Editing a nanobody against an ACT domain-containing protein

Target, an ACT domain-containing protein from unclassified Kitasatospora: METVVLVFRDSTVTLGRIAELLAPLGAVASEENLVSISTSGSRSYLVSVSDPEAEGLFDEWPTTLCPVSPVAAFSLDYRDPGIVLGIVESLAGRFEVLVDTNYGTVVPGGALVIDMLRGQDSPPTPPVGR

Starting nanobody, numbered sequentially along the chain: QVQLQESGGGLVQAGGSLRLSCAASGNIFSINKTGWYRQAPGKERELVAGIIVGNLTIYADSVKGRFTISRDNAKNTVYLQMNSLKPEDTAVYYCAVADSLFSREPDDKSYWGQGTQVTVSS

Here is the predicted structure of the unmutated complex.
């Protein structure tokens, strides 16, 4: 599976609100604070990131995109990049969302295109020692 | 081939602390995510804490603020610091390295330790 990070400038965004918005895409919240999205036999998983600023998420971000206030951040695991576009399109209609596709390669959700998800041949982790 | 070995489990009174360690062997460069899971008798295995892309962490709501996952890449070791333990934390704890911390699909590669028992008495 591949991973992108979704960052909302509104820190009050929760998995519960996301699950409600994504219900038409087959989103189901679980007791483990996990949202699974199932379509055509493909599953994607959404989970809250603990403390993205303290954990260095923004260290490689362009300065103009770095948040100056608390955010809500979520990890999205996927197999089908088309599902990611559908998810981000739905969320970007309601929220200002940024998508980190590859360790500091950040786009606004409204600018996400499929080629940004398929053009990565390396894992989304740093290349050294992780 | 990755081999994982957990240590640090045991019996502890409620309110106490334990630190679990998971030592990895073999080449892990192709594997991006690591986590701690637990399984109590009669329950499904659940993710407790994980390290995903970069150093980003995730936690089950039931352990947020009490448990801390960390990694020492130089030692190929992952830790779970467990504070303010409750009887509900009693379980076998497993470390894992996986392509996804949430997928149970057969095609997703995952490697698991043998597990270590944590028992929290009231």
């Amino acid at each position: 599976m591949e991973t992108v990070v979704l960052v909302f400038r509104d820190s009050t965004v929760t998995l519960g609100r996301i699950a409600e918005l994504l219900a038409p895409l087959g989103a189901v919240a679980s007791e483990e604070n996990l949202v699974s999205i199932s379509t055509s036999g493909s599953r994607s998983y959404l989970v809250s990131v603990s403390d993205p600023e303290a954990e260095g998420l923004f260290d490689e971000w362009p300065t103009t995109l770095c948040p100056v206030s608390p955010v809500a951040a979520f990890s999205l695991d996927y197999r089908d990049p088309g599902i990611v576009l559908g998810i981000v399109e739905s969320l970007a209609g309601r929220f200002e969302v940024l998508v980190d596709t590859n360790y500091g390669t950040v786009v606004p959700g409204g600018a996400l295109v499929i080629d940004m998800l398929r053009g990565q041949d390396s894992p989304p982790t740093p290349p050294v020692g992780r | 081939q990755v081999q994982l070995q957990e240590s640090g489990g045991g019996l502890v009174q409620a309110g106490g602390s334990l630190r679990l360690s998971c030592a990895a062997s073999g080449n892990i460069f192709s594997i991006n995510k690591t986590g701690w899971y637990r399984q109590a008798p009669g329950k499904e295995r659940e993710l407790v804490a994980g390290i995903i892309v970069g150093n980003l962490t995730i936690y089950a709501d039931s352990v947020k603020g009490r448990f801390t996952i960390s990694r020492d890449n130089a030692k190929n070791t992952v830790y779970l610091q467990m504070n303010s333990l409750k009887p509900e934390d009693t379980a076998v704890y497993y470390c894992a390295v996986a392509d996804s911390l949430f997928s149970r699909e057969p095609d997703d590669k995952s490697y698991w330790g043998q597990g270590t028992q944590v028992t929290v008495s009231s």

Every structure and binding effect described here is a computational prediction, not a measurement.

Round 1. Problem: Does L56K/I58L improve binding over the parent, here the starting nanobody? Solution: No, predicted binding declines. In CDR2, Lys56 gains a salt bridge to target Asp100 but loses leucine's contact with target Val49, while Leu58 gives up isoleucine's packing on target Val47. The pose shifts, and binder Thr57 loses its backbone hydrogen bonds. The new charge pair apparently cannot repay these losses.

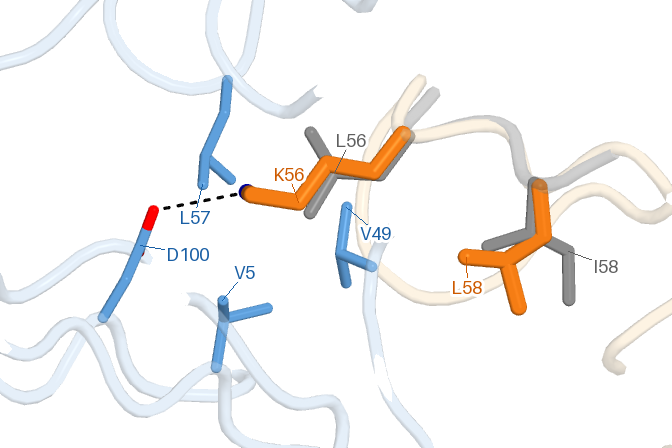
L56K/I58L with the old binder laid onto the new pose, showing old side chains in gray, new ones in orange and target Val5, Val49, Leu57 and Asp100 in blue. In every panel, a dashed line is a polar contact in that particular model; a bond that most other predictions lack is treated as absent in the text.

Round 2. Problem: Is N32F/L101F likely to harm binding? Solution: Yes, it is predicted to be very harmful. In the parent, CDR1 Asn32 has no steady target contact and CDR3 Leu101 only grazes target Asp77. The variant cannot be placed reliably, so contacts do not explain the loss.

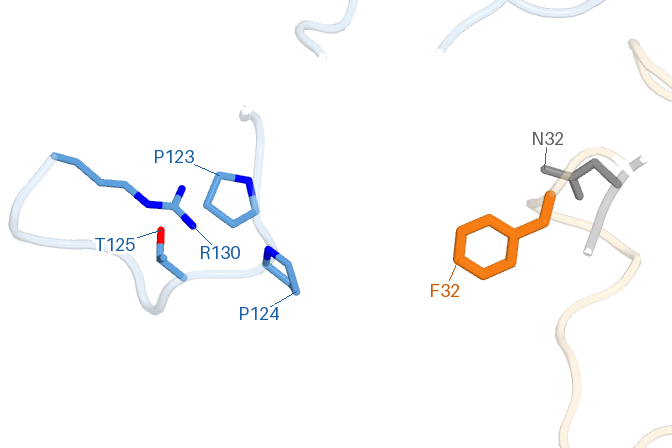
N32F with target Pro123, Pro124, Thr125 and Arg130.

Round 3. Problem: Does T57G/S100N give better affinity than the parent has? Solution: No, predicted affinity is poorer. CDR2 Thr57 pairs its backbone with that of target Ser50 and both hydrogen-bonds to and rests against target Glu55. In a shifted pose, glycine keeps only a backbone bond to that glutamate. CDR3 Asn100 retains serine's contacts and adds target Tyr45, so the missing threonine seems the likelier cause.

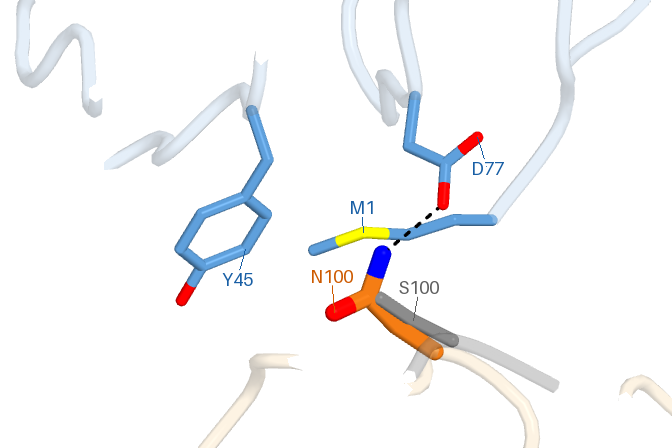
S100N with target Met1, Tyr45 and Asp77.

Round 4. Problem: Does N32G/K33R show enhanced affinity over the parent? Solution: No, modelled affinity is greatly diminished. CDR1 Lys33 lies against target Thr3 and hydrogen-bonds to it. A bulkier arginine or a more flexible loop might disturb this, but the variant has no dependable pose to check.

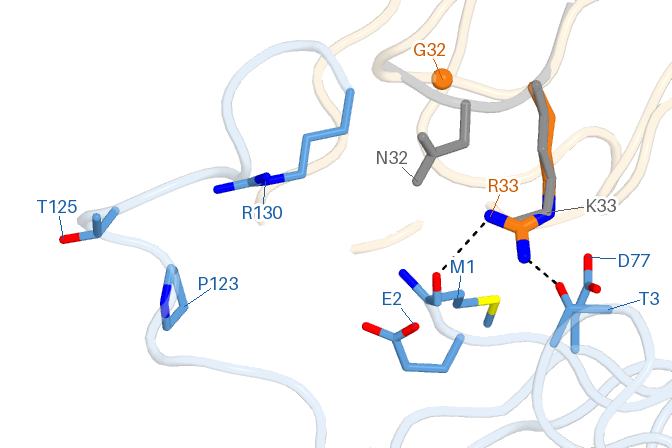
N32G/K33R with target residues including Met1, Glu2, Thr3 and Asp77.

Round 5. Problem: Compared with the parent, does I58V/E105D improve binding? Solution: Yes, predicted binding improves, and this variant becomes the parent. Ile58 packs against target Val47, whereas the smaller Val58 brushes target Val47, Ser48 and Val49. CDR3 Asp105 drops glutamate's faint contacts with target Arg43 and Arg79. As the pose shifts, binder Lys33 gains a salt bridge to target Asp77 and binder Val53 meets target Asn102. Shorter side chains may let the binder settle better, though neither edit is tested alone.

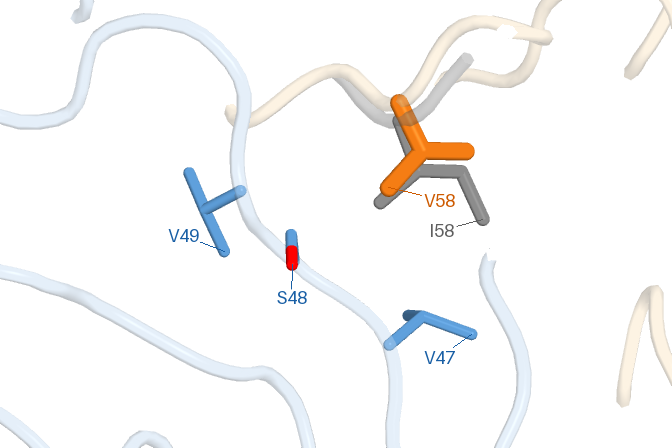
I58V with target Val47, Ser48 and Val49.

Round 6. Problem: Is V53I/L101I likely to be harmful? Solution: Yes, a large loss of binding is predicted. CDR2 Ile53 keeps target Thr3 and trades target Asn102 for Val5 and Tyr103, while Ile101, like leucine, only skims target Asp77. Binder Asp61 loses a hydrogen bond to target Asn33, and binder Thr57 gains one to target Ser50. These exchanges do not explain so large a drop.

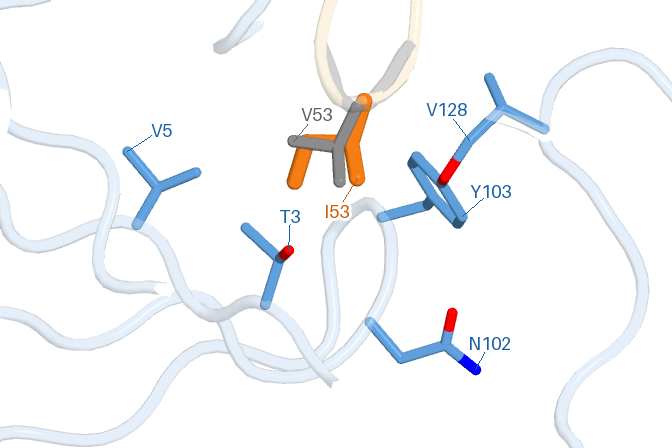
V53I with target Thr3, Val5, Asn102, Tyr103 and Val128.

Round 7. Problem: Does G54K/S100N give better affinity than the parent has? Solution: No, predicted affinity is about equal, and the parent stays. Where CDR2 Gly54 has no steady contact, lysine forms a salt bridge with target Asp100. Asn100 again adds target Tyr45. These gains may be offset as binder Val53 leaves target Asn102 and binder Asp61 approaches the like-charged target Glu32.

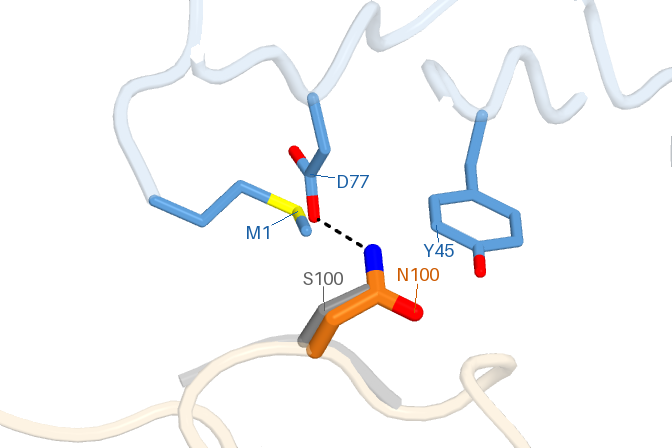
S100N beside target Met1, Tyr45 and Asp77.

Round 8. Problem: Does S100N/L101I enhance affinity over the parent? Solution: No, computed affinity is sharply diminished. The parent's Ser100 touches target Met1 and hydrogen-bonds to target Asp77, but the variant's placement is uncertain. Since Asn100 appears tolerated in round 7 and Ile101 also accompanies the loss in round 6, suspicion falls on replacing Leu101.

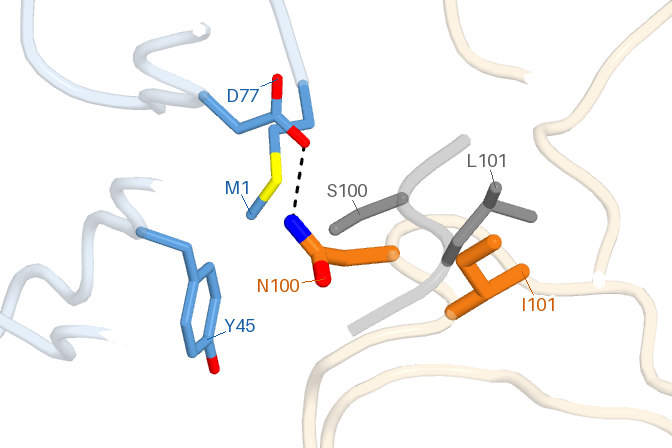
S100N/L101I with target Met1, Tyr45 and Asp77.

Round 9. Problem: Does Y59L/R104K improve binding over the parent? Solution: No, predicted binding is on a par, and the parent is kept. CDR2 Tyr59 rests on target Ser50, which leucine hardly reaches. CDR3 Lys104 grazes target Tyr45 just as arginine does. New hydrogen bonds from binder Thr57 to target Ser50 may compensate for the lost ring.

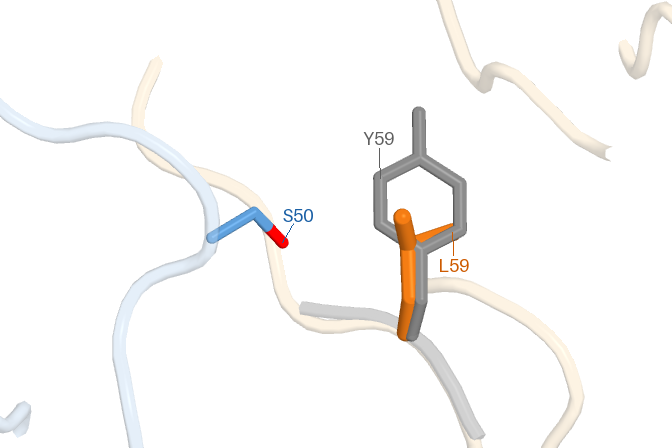
Y59L with target Ser50.

Round 10. Problem: Is L101Y/R104N likely to harm binding? Solution: Yes, severe harm is predicted. The parent's Leu101 and Arg104 only brush target Asp77 and Tyr45, respectively, and the variant yields no trustworthy pose. Leu101 may support the shape of CDR3, but the contacts cannot establish that.

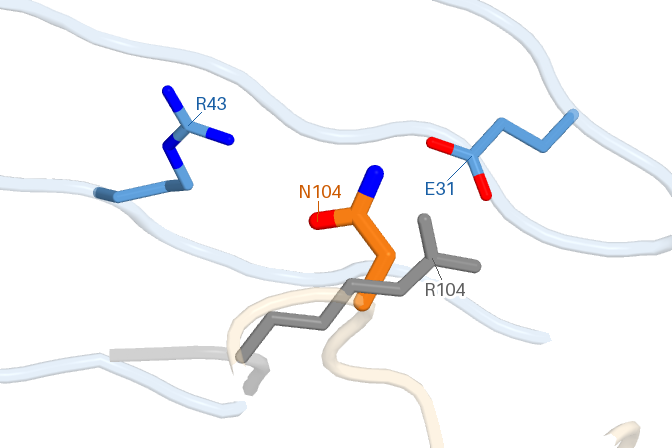
R104N, with the variant laid onto the earlier design's pose, beside target Glu31 and Arg43.

Round 11. Problem: Does I52S/S103V give better affinity than the parent has? Solution: No, expected affinity is far poorer. CDR2 Ile52 lightly touches target Val49 and Ser75, and CDR3 Ser103 sits against target Tyr45. Removing hydrophobic bulk at one site or adding a branched side chain at the other could be responsible, but no reliable pose separates the two.

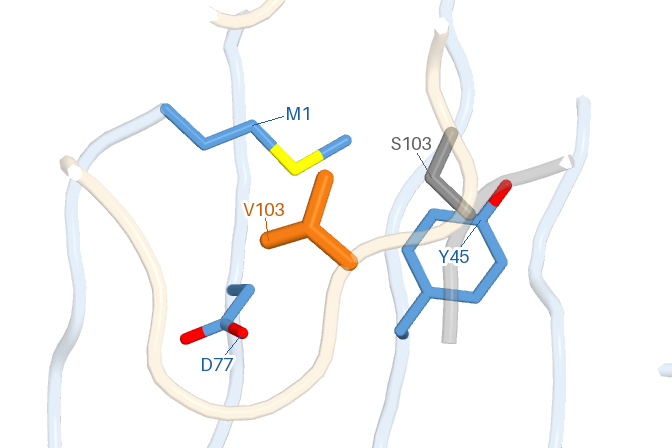
S103V with target Met1, Tyr45 and Asp77.

Round 12. Problem: Does G54K/K109E show enhanced affinity over the parent? Solution: Yes, predicted affinity is enhanced, and this variant becomes the parent. Unlike glycine, Lys54 reaches the target, lying against its Leu57 and Asp100 and forming a salt bridge with the latter. Lysine's long hydrocarbon stem and positive tip suit this mixed surface. Binder Leu56 also gains target Pro52. CDR3 position 109 has no steady contact before or after, so the contacts point to Lys54, but it is never tested alone and round 7 shows no net gain with it.

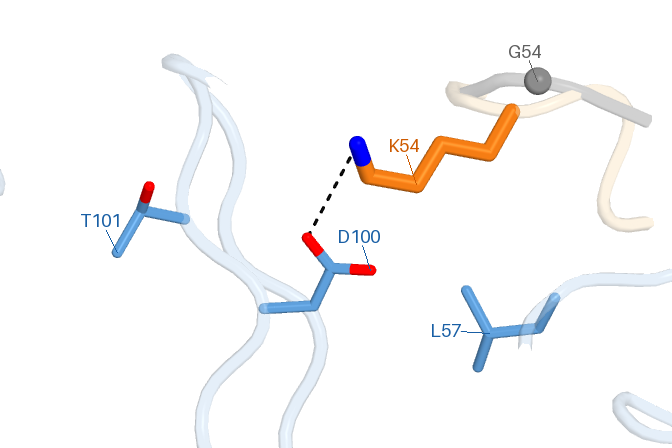
G54K with target Leu57, Asp100 and Thr101.

Round 13. Problem: Compared with the parent, does V53Q/K54T improve binding? Solution: No, modelled binding declines. Gln53 exchanges valine's packing on target Thr3 for a hydrogen bond to target Asn102. Short, uncharged Thr54 loses target Leu57 and the salt bridge to target Asp100, and binder Leu56 leaves target Val5 and Pro52. The new hydrogen bond is probably too little in return.

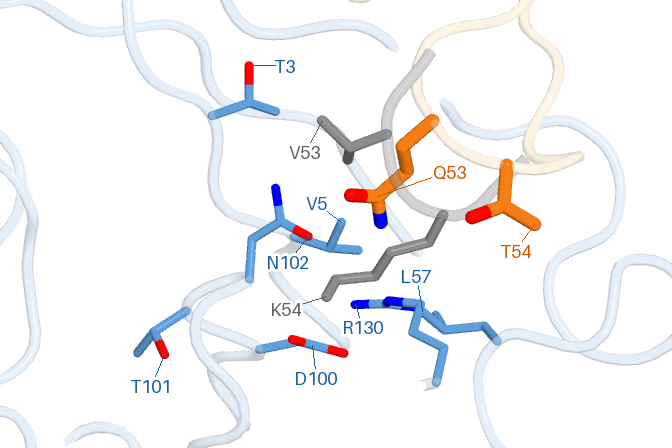
V53Q/K54T with target residues including Thr3, Leu57, Asp100 and Asn102.

Round 14. Problem: Is L56W/D108E likely to be harmful? Solution: Yes, predicted binding is much weaker. CDR3 Glu108 preserves aspartate's salt bridge to target Arg79. Trp56 keeps target Val5, Val49 and Leu57 but loses Pro52, while binder Lys54 and Thr57 both lose packing. The large ring plausibly unsettles its CDR2 neighbours.

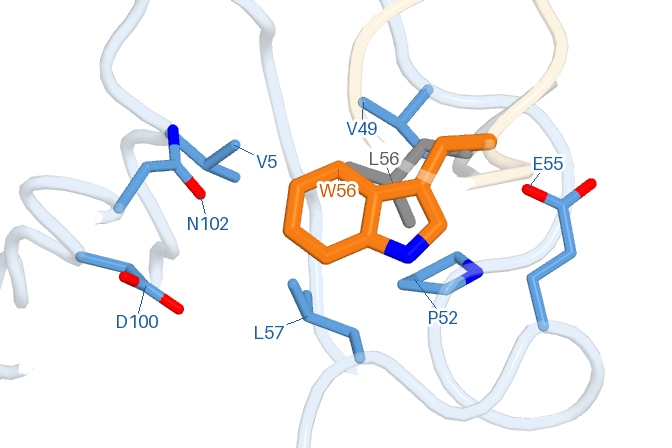
L56W with target residues including Val5, Val49, Pro52 and Leu57.

Round 15. Problem: Does N55L/T57I give better affinity than the parent has? Solution: No, computed affinity is far poorer. In the parent's CDR2, Asn55 skims target Glu55 and Thr57 hydrogen-bonds to it. Hydrophobic side chains offer that carboxylate no partner, a possible explanation that the variant's uncertain pose leaves unconfirmed.

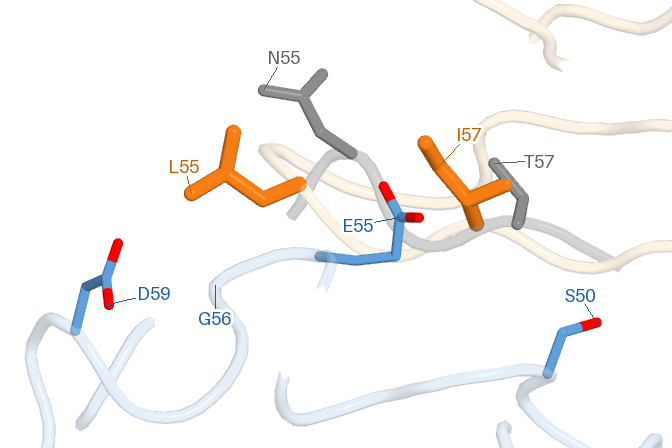
N55L/T57I with target Ser50, Glu55, Gly56 and Asp59.

Round 16. Problem: Does T57N/D99F enhance affinity over the parent? Solution: No, predicted affinity is greatly diminished. Asn57 still hydrogen-bonds to target Glu55 but loses threonine's backbone bonds to target Ser50 and Glu55. Binder Lys54 switches its salt bridge from target Asp100 to Glu60. In CDR3, Phe99 keeps aspartate's faint touch on target Met1 but not Arg79. The disturbance of CDR2 looks the more costly.

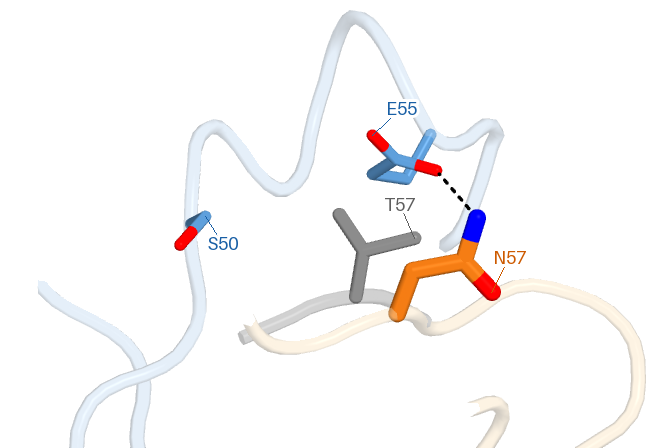
T57N with target Ser50 and Glu55.

Round 17. Problem: Does T57N/S103M improve binding over the parent? Solution: No, predicted binding declines steeply. Asn57 again lacks the backbone bonds, and binder Lys54 loses its packing. Met103 has no steady contact where serine meets target Tyr45. Either edit may contribute, but a side-chain hydrogen bond at binder position 57 seems insufficient to replace threonine.

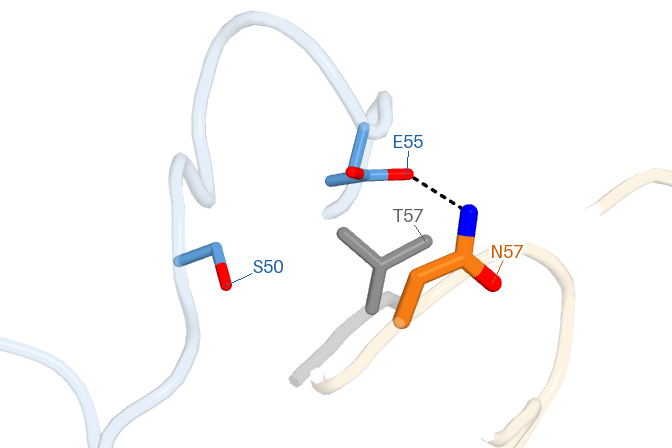
T57N beside target Ser50 and Glu55.

Round 18. Problem: Is L101F/S103N likely to harm binding? Solution: Yes, it is expected to be very harmful. Phe101, like leucine, only grazes target Asp77, and Asn103 keeps target Tyr45 while adding Met1. Binder Lys54 loses target Leu57 and binder Leu56 loses target Pro52, yet binder Thr57 gains hydrogen bonds to target Ser50. This mixed picture leaves the size of the loss unexplained.

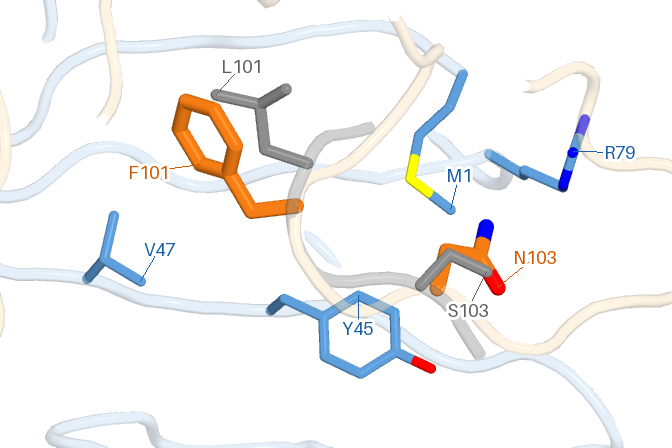
L101F/S103N with target Met1, Tyr45, Val47 and Arg79.

The best design is the round 12 variant, carrying G54K/I58V/E105D/K109E. It is predicted to bind far better than the start, with moderate confidence in its modelled interface.

Final nanobody: QVQLQESGGGLVQAGGSLRLSCAASGNIFSINKTGWYRQAPGKERELVAGIIVKNLTVYADSVKGRFTISRDNAKNTVYLQMNSLKPEDTAVYYCAVADSLFSRDPDDESYWGQGTQVTVSS

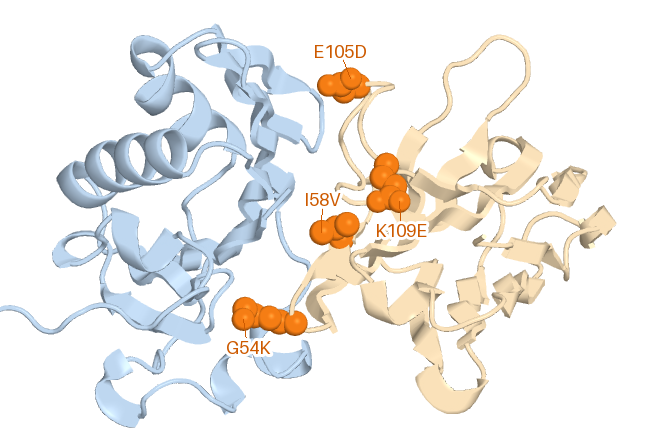
The final complex, with the target pale blue, the binder pale orange and the G54K/I58V/E105D/K109E side chains as orange spheres.

The predictions favor a CDR2 that combines hydrogen bonding with medium-sized hydrophobic side chains. Binder Thr57 holds target Ser50 and Glu55, and binder Leu56 covers target Val5, Val49, Pro52 and Leu57. In the final model, the binder's Val53, Val58 and Tyr59 rest on target Thr3, Val47 and Ser50, respectively. In CDR3, the aromatic Phe102, never edited, covers target Leu34, Tyr45 and Val47, while the binder's small Ser100 and Ser103 meet target Asp77 and Tyr45.

Around these contacts the models favor complementary charges: binder Lys33, Lys54, Arg104 and Asp108 pair with target Asp77, Asp100, Glu31 and Arg79, respectively. They disfavor replacing binder Thr57, putting lysine or tryptophan at binder position 56, enlarging binder Ser103, and changing binder Asn32 or Leu101 despite their scant contact with the target. Because edits always come in pairs, these cautions rest on recurring patterns rather than isolated tests.